# Editing a minibinder along a strand of archease

The binder studied here covers a short β-strand, and the loop leading into it, on the surface of archease, a protein from Archaea. It is a minibinder of 67 residues. Every structure and outcome described below is a computed prediction, and none rests on a binding measurement.

Target sequence: MNYEYLDTSTADLTIRAFGKDLKEAFTNSAMAVFNTMVDAGSVSEQEIKLVSKKAKDIKSLFYDFIEEIIYFHDAEGLVFKTVKVEDIDEKNNTLRAVFKGENFNPKKHKPKNNIKAITYYDMKISHKNSGFEIEFTLDL

Starting binder sequence: GRRREVRRKYPFEFDGNDYVLAVVYWEDTGEIISLKSWQRDPDNPDSYHLANMTDDLLAAVLEVLAR

Co-folded model of the target and the binder:
């Protein structure tokens, strides 16, 4: 299981994502976000976005990582098919990731949700027996 | 304030077709932030279409960036 949607209210959406390591948990979190906006299966990989982030701690790094998706959508009209988190440095709280997608096209992509923000205060990043779990909430 | 982006275009040929690579990078560091490839329509040479960035096309793109 890569991720699941919890708390299906019209105002908030809580996501629980899993990974055997932190890179995979970040990747699967982003995949859940992509599928919140559109059916990611309908998206073509026409534009590549290369992203580097540095933050004060791992929760802030995750916040900034997901916020970048919201920014690309709102400012550039992008929707995404895939992401690869190339590197996470837990000591320095940096990441590098590669996003692939295209501009939203209403003739091609069926819109799902509009995301206003990611919520910081209820975010949980946990090391479990089988890997990592990230639970976070999107304000719709 | 705002960090400055620079846009550059590089013509290249791949698999018998003409392309233009569109690159966006940060002026201050040269770090690349966006890549797109436009394929020229052979039937309408003033027209270009955005190409899917397949593994083979991306390998050609990376070669263009390395020269």
């Amino acid at each position: 299981m890569n991720y699941e949607y919890l708390d299906t209210s019209t105002a908030d959406l809580t996501i629980r994502a899993f990974g055997k390591d932190l890179k995979e948990a970040f990747t699967n979190s982003a995949m859940a976000v992509f599928n919140t906006m559109v059916d990611a299966g309908s998206v073509s990989e026409q534009e590549i976005k290369l992203v580097s982030k540095k933050a004060k701690d791992i929760k802030s790094l995750f916040y900034d990582f997901i916020e970048e998706i919201i920014y690309f959508h709102d400012a550039e009209g992008l929707v995404f098919k895939t992401v690869k988190v190339e590197d996470i440095d837990e000591k320095n709280n940096t990441l590098r990731a590669v996003f692939k997608g295209e501009n939203f096209n209403p003739k091609k992509h069926k819109p799902k949700n509009n995301i206003k923000a990611i919520t910081y205060y209820d975010m949980k990043i946990s090391h479990k027996n089988s890997g990592f779990e990230i639970e976070f909430t999107l304000d719709l | 304030g705002r960090r400055r982006e620079v846009r550059r275009k590089y013509p290249f040929e791949f698999d018998g077709n003409d392309y233009v690579l569109a690159v966006v990078y940060w002026e201050d560091t040269g770090e690349i932030i966006s890549l797109k490839s436009w394929q020229r329509d052979p039937d309408n040479p003033d027209s270009y279409h955005l190409a899917n960035m397949t593994d083979d096309l991306l390998a050609a793109v990376l070669e263009v960036l390395a020269r």

In the starting model, binder I33, L35 and M53 form main-chain hydrogen bonds with target L50, I48 and E45, respectively. Binder S34 and K36 meet target E47, binder L50 lies against target Q46, and binder E31 hydrogen-bonds to target S52. Each candidate is made by editing the working design, the best binder up to that point, and is compared with it.

## Candidate 1: I32Y and L50N

Binder I32, in a loop, grazes target L50, while binder L50, in strand 4, rests against target Q46 and makes a backbone hydrogen bond to it. With I32Y and L50N, predicted binding is far weaker. No reliable complex emerges, and the effects of the two edits cannot be separated.

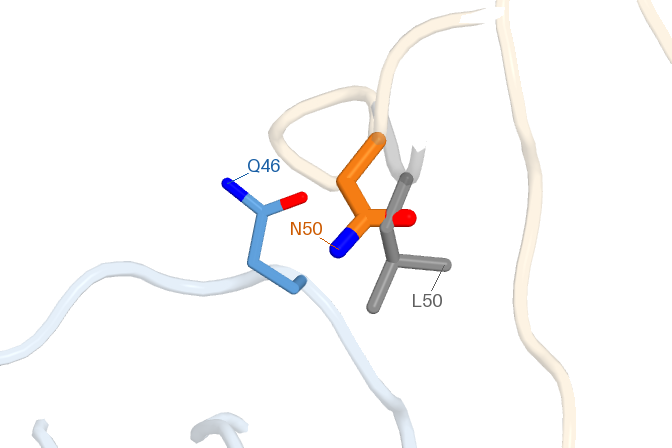
L50N beside target Q46, with the old side chain in gray, the new one in orange and the target in blue. Each close-up shows one of several predicted models, with close polar atoms joined by dashes; only those that persist from model to model count as bonds in the text.

## Candidate 2: M53F

M53F replaces a loop methionine that touches target I48 and bonds to the backbone of target E45. The candidate outperforms the starting binder in silico and becomes the working design. F53 keeps both interactions and also lies against target Q46, while binder K36 gains a salt bridge to target E47. The broad, rigid ring probably covers this patch better than flexible methionine does.

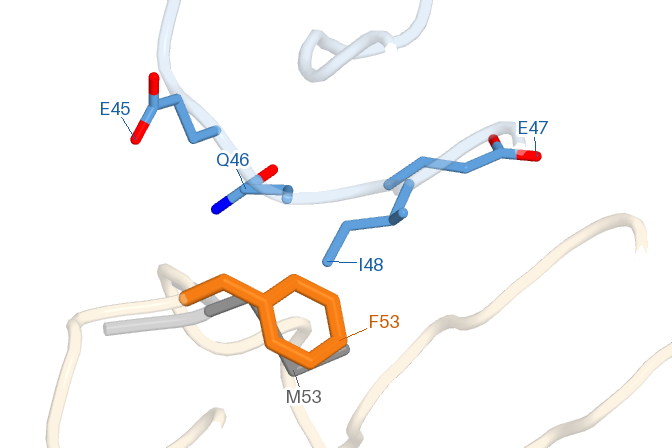
M53F with target E45, Q46, E47 and I48.

## Candidate 3: R40Q and V61S

Neither binder R40, in strand 3, nor V61, in the helix, has a lasting contact with the target. Computed binding goes down sharply with R40Q and V61S. The binder cannot be placed with confidence, perhaps because a polar serine or the lost charge unsettles its fold.

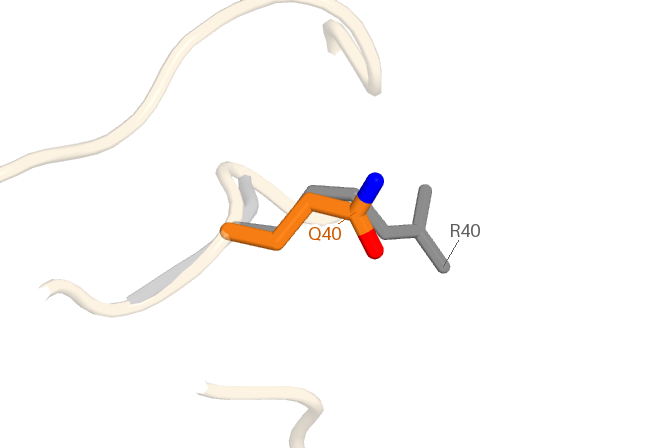
R40Q, with the variant laid onto the earlier design's pose.

## Candidate 4: I33E and L58K

These edits put charges at binder I33, in strand 3, which pairs with the backbone of target L50, and at helix residue L58, which brushes target I48 and K100. The predicted effect is negative. The binder adopts a different pose, with E33 just reaching target N114 and K58 holding no contact. Charge may be poorly accommodated at one or both of these formerly nonpolar sites.

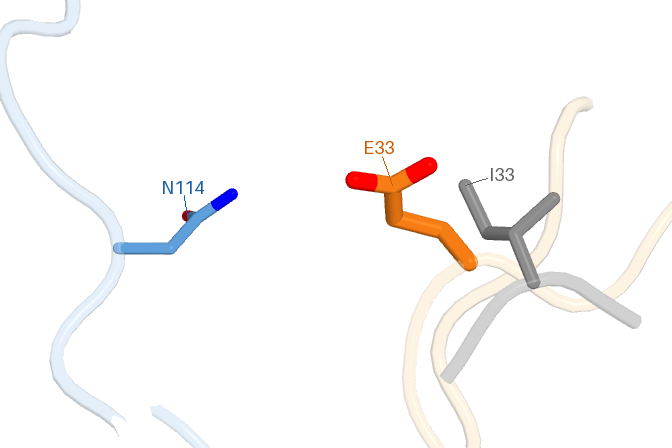
I33E near target N114, with the old binder laid onto the new pose.

## Candidate 5: I33A and S34N

I33A shortens the residue paired with target L50, and S34N replaces a serine that hydrogen-bonds to target E47 and leans on target K49. This pair underperforms badly in silico, leaving no trustworthy pose. Alanine and asparagine are both weak strand formers, so the binder's pairing edge may lose its shape.

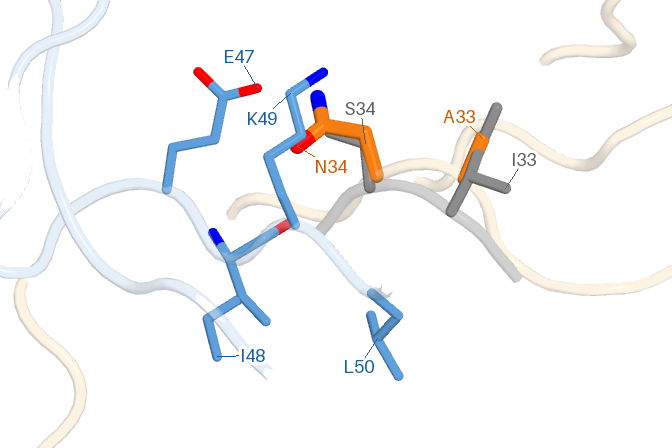
S34N and I33A laid onto the earlier design's pose, with target E47, I48, K49 and L50.

## Candidate 6: R2H and I33V

R2H alters a loop residue with no persistent target contact, and I33V trims the strand residue bonded to the backbone of target L50. Predicted binding is stronger, and both edits join M53F in the working design.

V33 preserves the backbone pairing. However, binder E31 and S34 lose their hydrogen bonds to target S52 and E47, respectively, and binder L35 no longer rests on target L50, so the contacts do not explain the gain. Valine retains the β-branching that suits a strand, but the credit cannot be assigned to either edit.

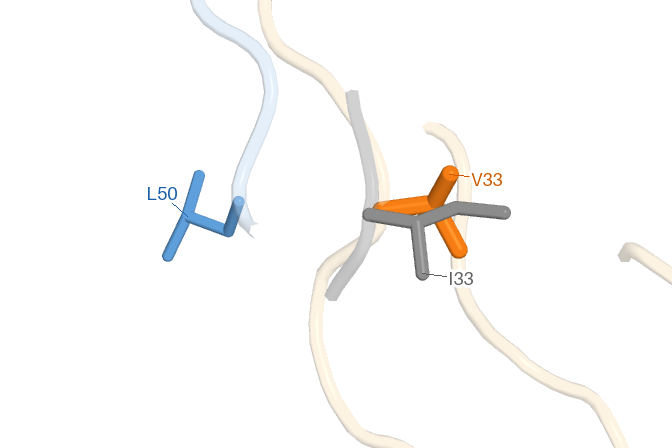
I33V beside target L50.

## Candidate 7: V6T

Binder V6, in strand 1, does not engage the target. V6T leaves computed binding essentially unchanged and is not kept. Threonine makes no contact either, and its valine-like shape probably preserves the strand.

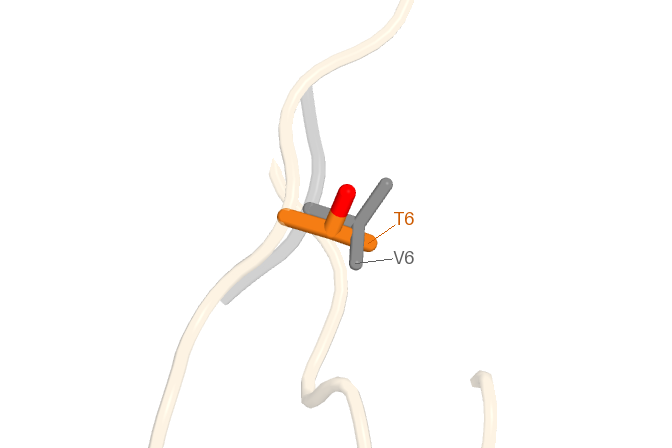
V6T, with no target residue close enough to draw.

## Candidate 8: D18N and I32P

D18N neutralizes a strand 2 residue outside the interface, and I32P replaces the loop residue that skims target L50. The predicted effect is strongly negative. No dependable pose is found. Proline could distort the approach to strand 3, although this pair alone cannot establish that.

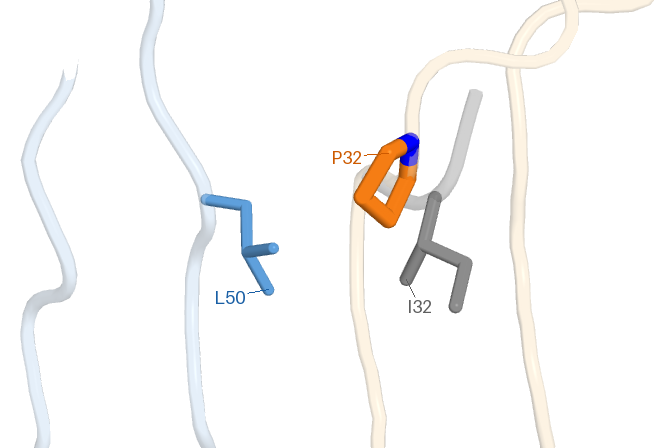
I32P laid onto the earlier design's pose, near target L50.

## Candidate 9: E5V

E5V removes a charge from strand 1, where the glutamate has no regular partner on the target. Predicted binding is much weaker, and the binder's position becomes uncertain. Interface contacts offer no explanation; E5 may instead help stabilize the binder's arginine-rich opening segment.

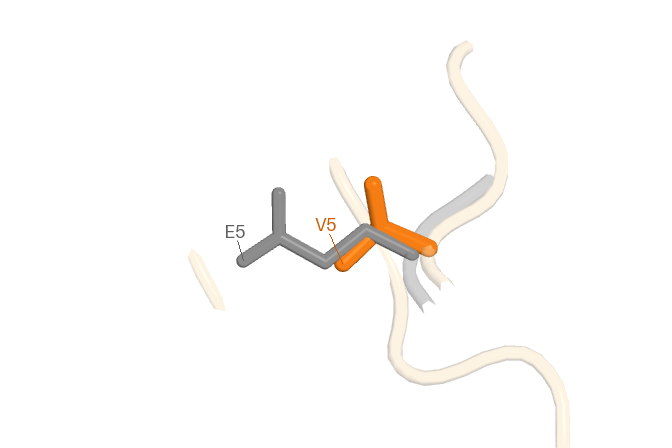
E5V, with the variant laid onto the earlier design's pose.

## Candidate 10: V6T and N44R

V6T now accompanies the loop edit N44R, and neither original residue holds on to the target. The candidate performs on a par with the working design in silico and is set aside. The new residues also stay out of the interface, which suggests that these sites tolerate them.

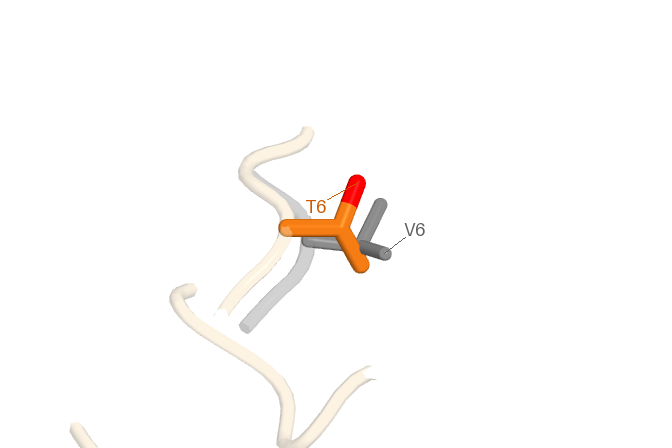
V6T, with no target residue within drawing range.

## Candidate 11: D15R and I32P

D15R reverses the charge of a loop residue outside the interface, while I32P removes the isoleucine lightly touching target L50. Computed binding goes down steeply. The complex is again poorly defined, and the proline shared with candidate 8 is the likelier cause.

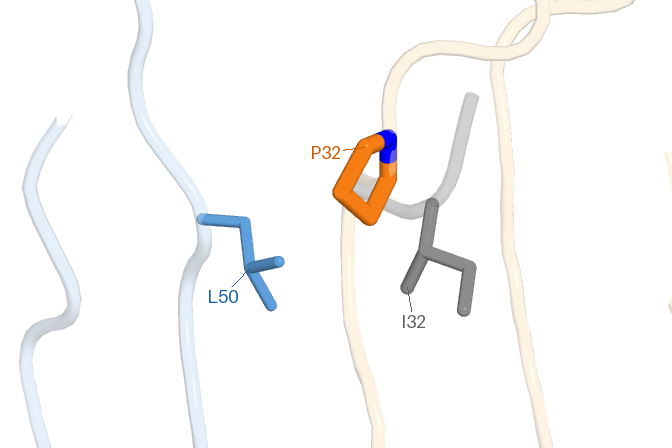
I32P and target L50, with the variant laid onto the earlier design's pose.

## Candidate 12: N52H

In the working design, binder N52 sits in the loop beside F53 and hydrogen-bonds to target Q46. N52H underperforms by a wide margin in silico. H52 finds no lasting partner, and the binder docks differently. Histidine can form hydrogen bonds, but its larger ring probably cannot reproduce the geometry of the small amide.

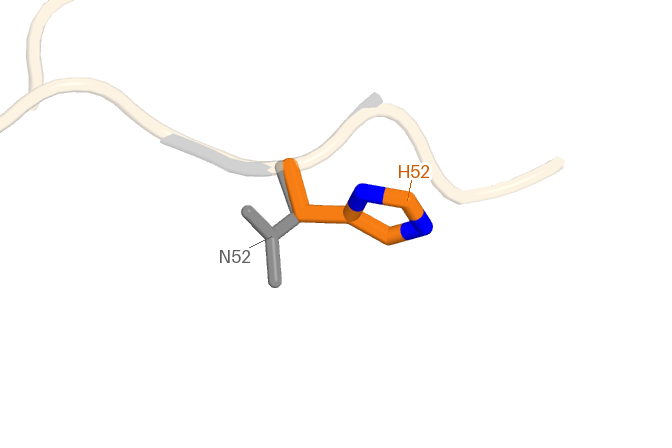
N52H, with the old binder laid onto the new pose.

## Candidate 13: D18N and A22V

Both edits fall in strand 2, at residues that make no sustained contact with the target. The predicted effect is neutral, and neither is carried forward. N18 and V22 likewise remain outside the interface. Tolerance of D18N here points toward I32P as the source of the loss in candidate 8.

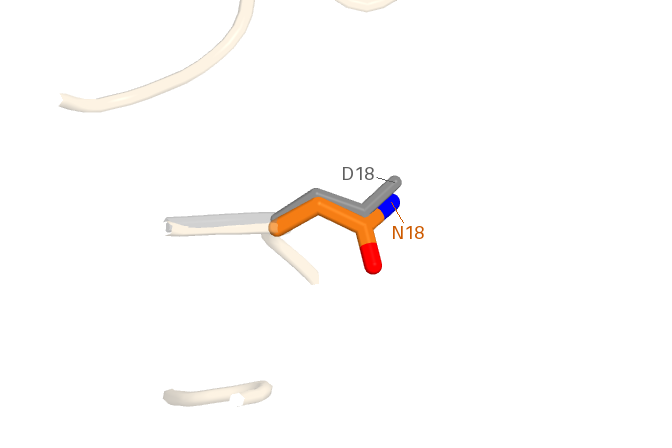
D18N, with no target residue near enough to show.

## Candidate 14: I32P

I32P now stands alone, replacing the isoleucine at the fringe of target L50. Predicted binding is far weaker. The binder slips from its pose, P32 has no stable contact, and binder N52 loses its hydrogen bond to target Q46.

The proline is therefore sufficient for a large loss. Since the original contact is so light, the likely cause is local shape: proline restricts the backbone and removes its amide hydrogen immediately before V33, where strand pairing begins.

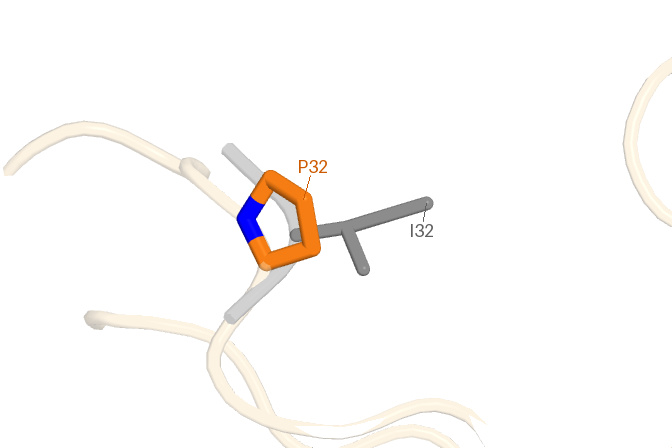
I32P, with the old binder laid onto the new pose.

## Candidate 15: I32P and L65I

Here I32P, at the glancing contact with target L50, is combined with L65I, at a helix position outside the interface. The candidate underperforms severely in silico. It has no well-defined pose, so the conservative helix edit evidently does not offset the proline.

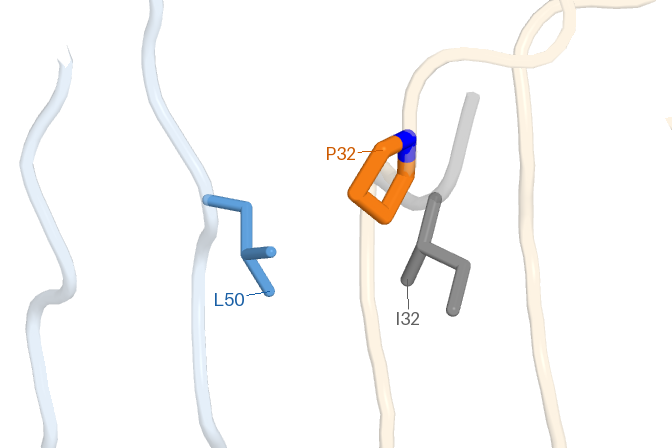
I32P near target L50, shown on the earlier design's pose.

## Candidate 16: Q39R

Binder Q39 lies farther along strand 3 and has no consistent contact with the target. With Q39R, computed binding goes down markedly, and the model gives no reliable placement. The contacts do not account for this, though a new positive charge next to binder R40 might disturb the sheet.

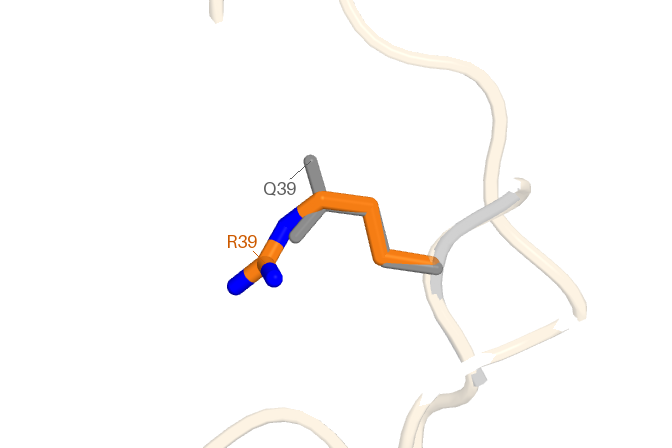
Q39R, with the variant laid onto the earlier design's pose.

## Candidate 17: R3P and I32P

Prolines replace two binder loop residues: R3, which does not engage the target, and I32, which grazes target L50. The predicted effect is large and negative. No credible pose remains. I32P could explain the decline by itself, so the effect of R3P is unknown.

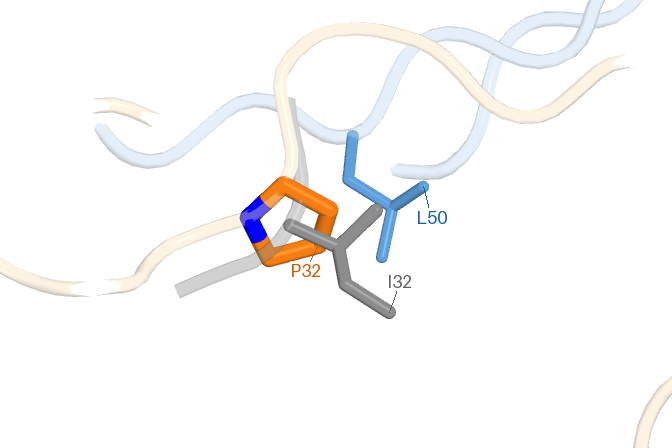
I32P beside target L50, overlaid on the earlier design's pose.

## Candidate 18: A51M and L58V

A51M enlarges a loop residue in faint contact with target E45 and Q46, and L58V shortens the helix residue brushing target I48 and K100. Predicted binding is much weaker, and the binder's placement is unresolved. Methionine may crowd the loop, or valine may suit the helix poorly, but neither edit is tested alone.

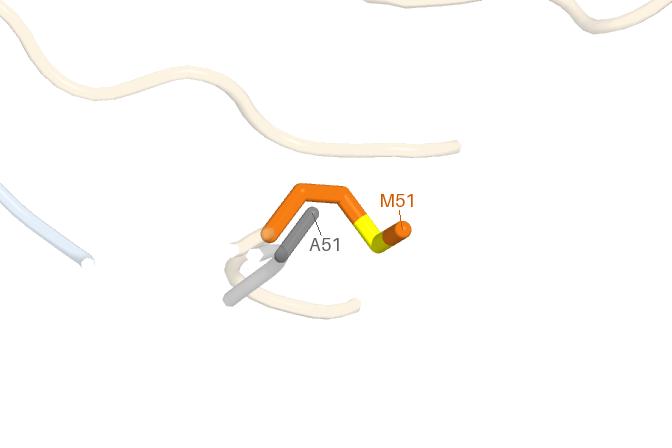
A51M, with no target residue close enough to draw.

## The final design and what the target favors

The best design overall is candidate 6, which carries R2H, I33V and M53F. It far outperforms the starting binder in silico, and its interface is predicted with confidence.

Final binder sequence: GHRREVRRKYPFEFDGNDYVLAVVYWEDTGEIVSLKSWQRDPDNPDSYHLANFTDDLLAAVLEVLAR

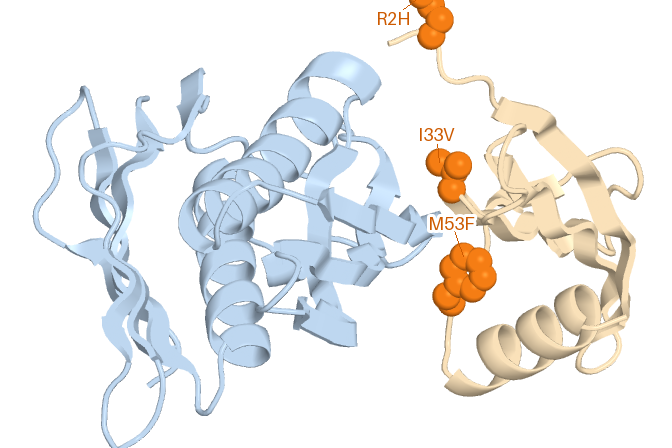
The final complex, with the target in pale blue, the binder in pale orange and side chains that differ from the start as orange spheres.

The predictions favor a binder that pairs its backbone with the target strand. Binder V33 and L35 bond to target L50 and I48, and a nonpolar, β-branched residue appears to suit position 33. Alongside them, the small binder S34 rests against target K49, the hydrophobic side chain of binder L35 meets target I48, and the positive binder K36 forms a salt bridge with target E47.

At the other end of the site, the models prefer aromatic phenylalanine to methionine at binder position 53, where it covers target Q46 and I48 while its backbone bonds to target E45. Target Q46 is also held by binder L50 and N52, and the small amide at position 52 is strongly preferred to histidine.

The predictions argue most directly against I32P, N52H, E5V and Q39R, each of which causes a large loss alone. Paired edits suggest, less firmly, avoiding charges at binder positions 33 and 58 and weak strand formers at 33 and 34. Residues outside the interface also deserve care, probably because they maintain the fold that presents the pairing strand.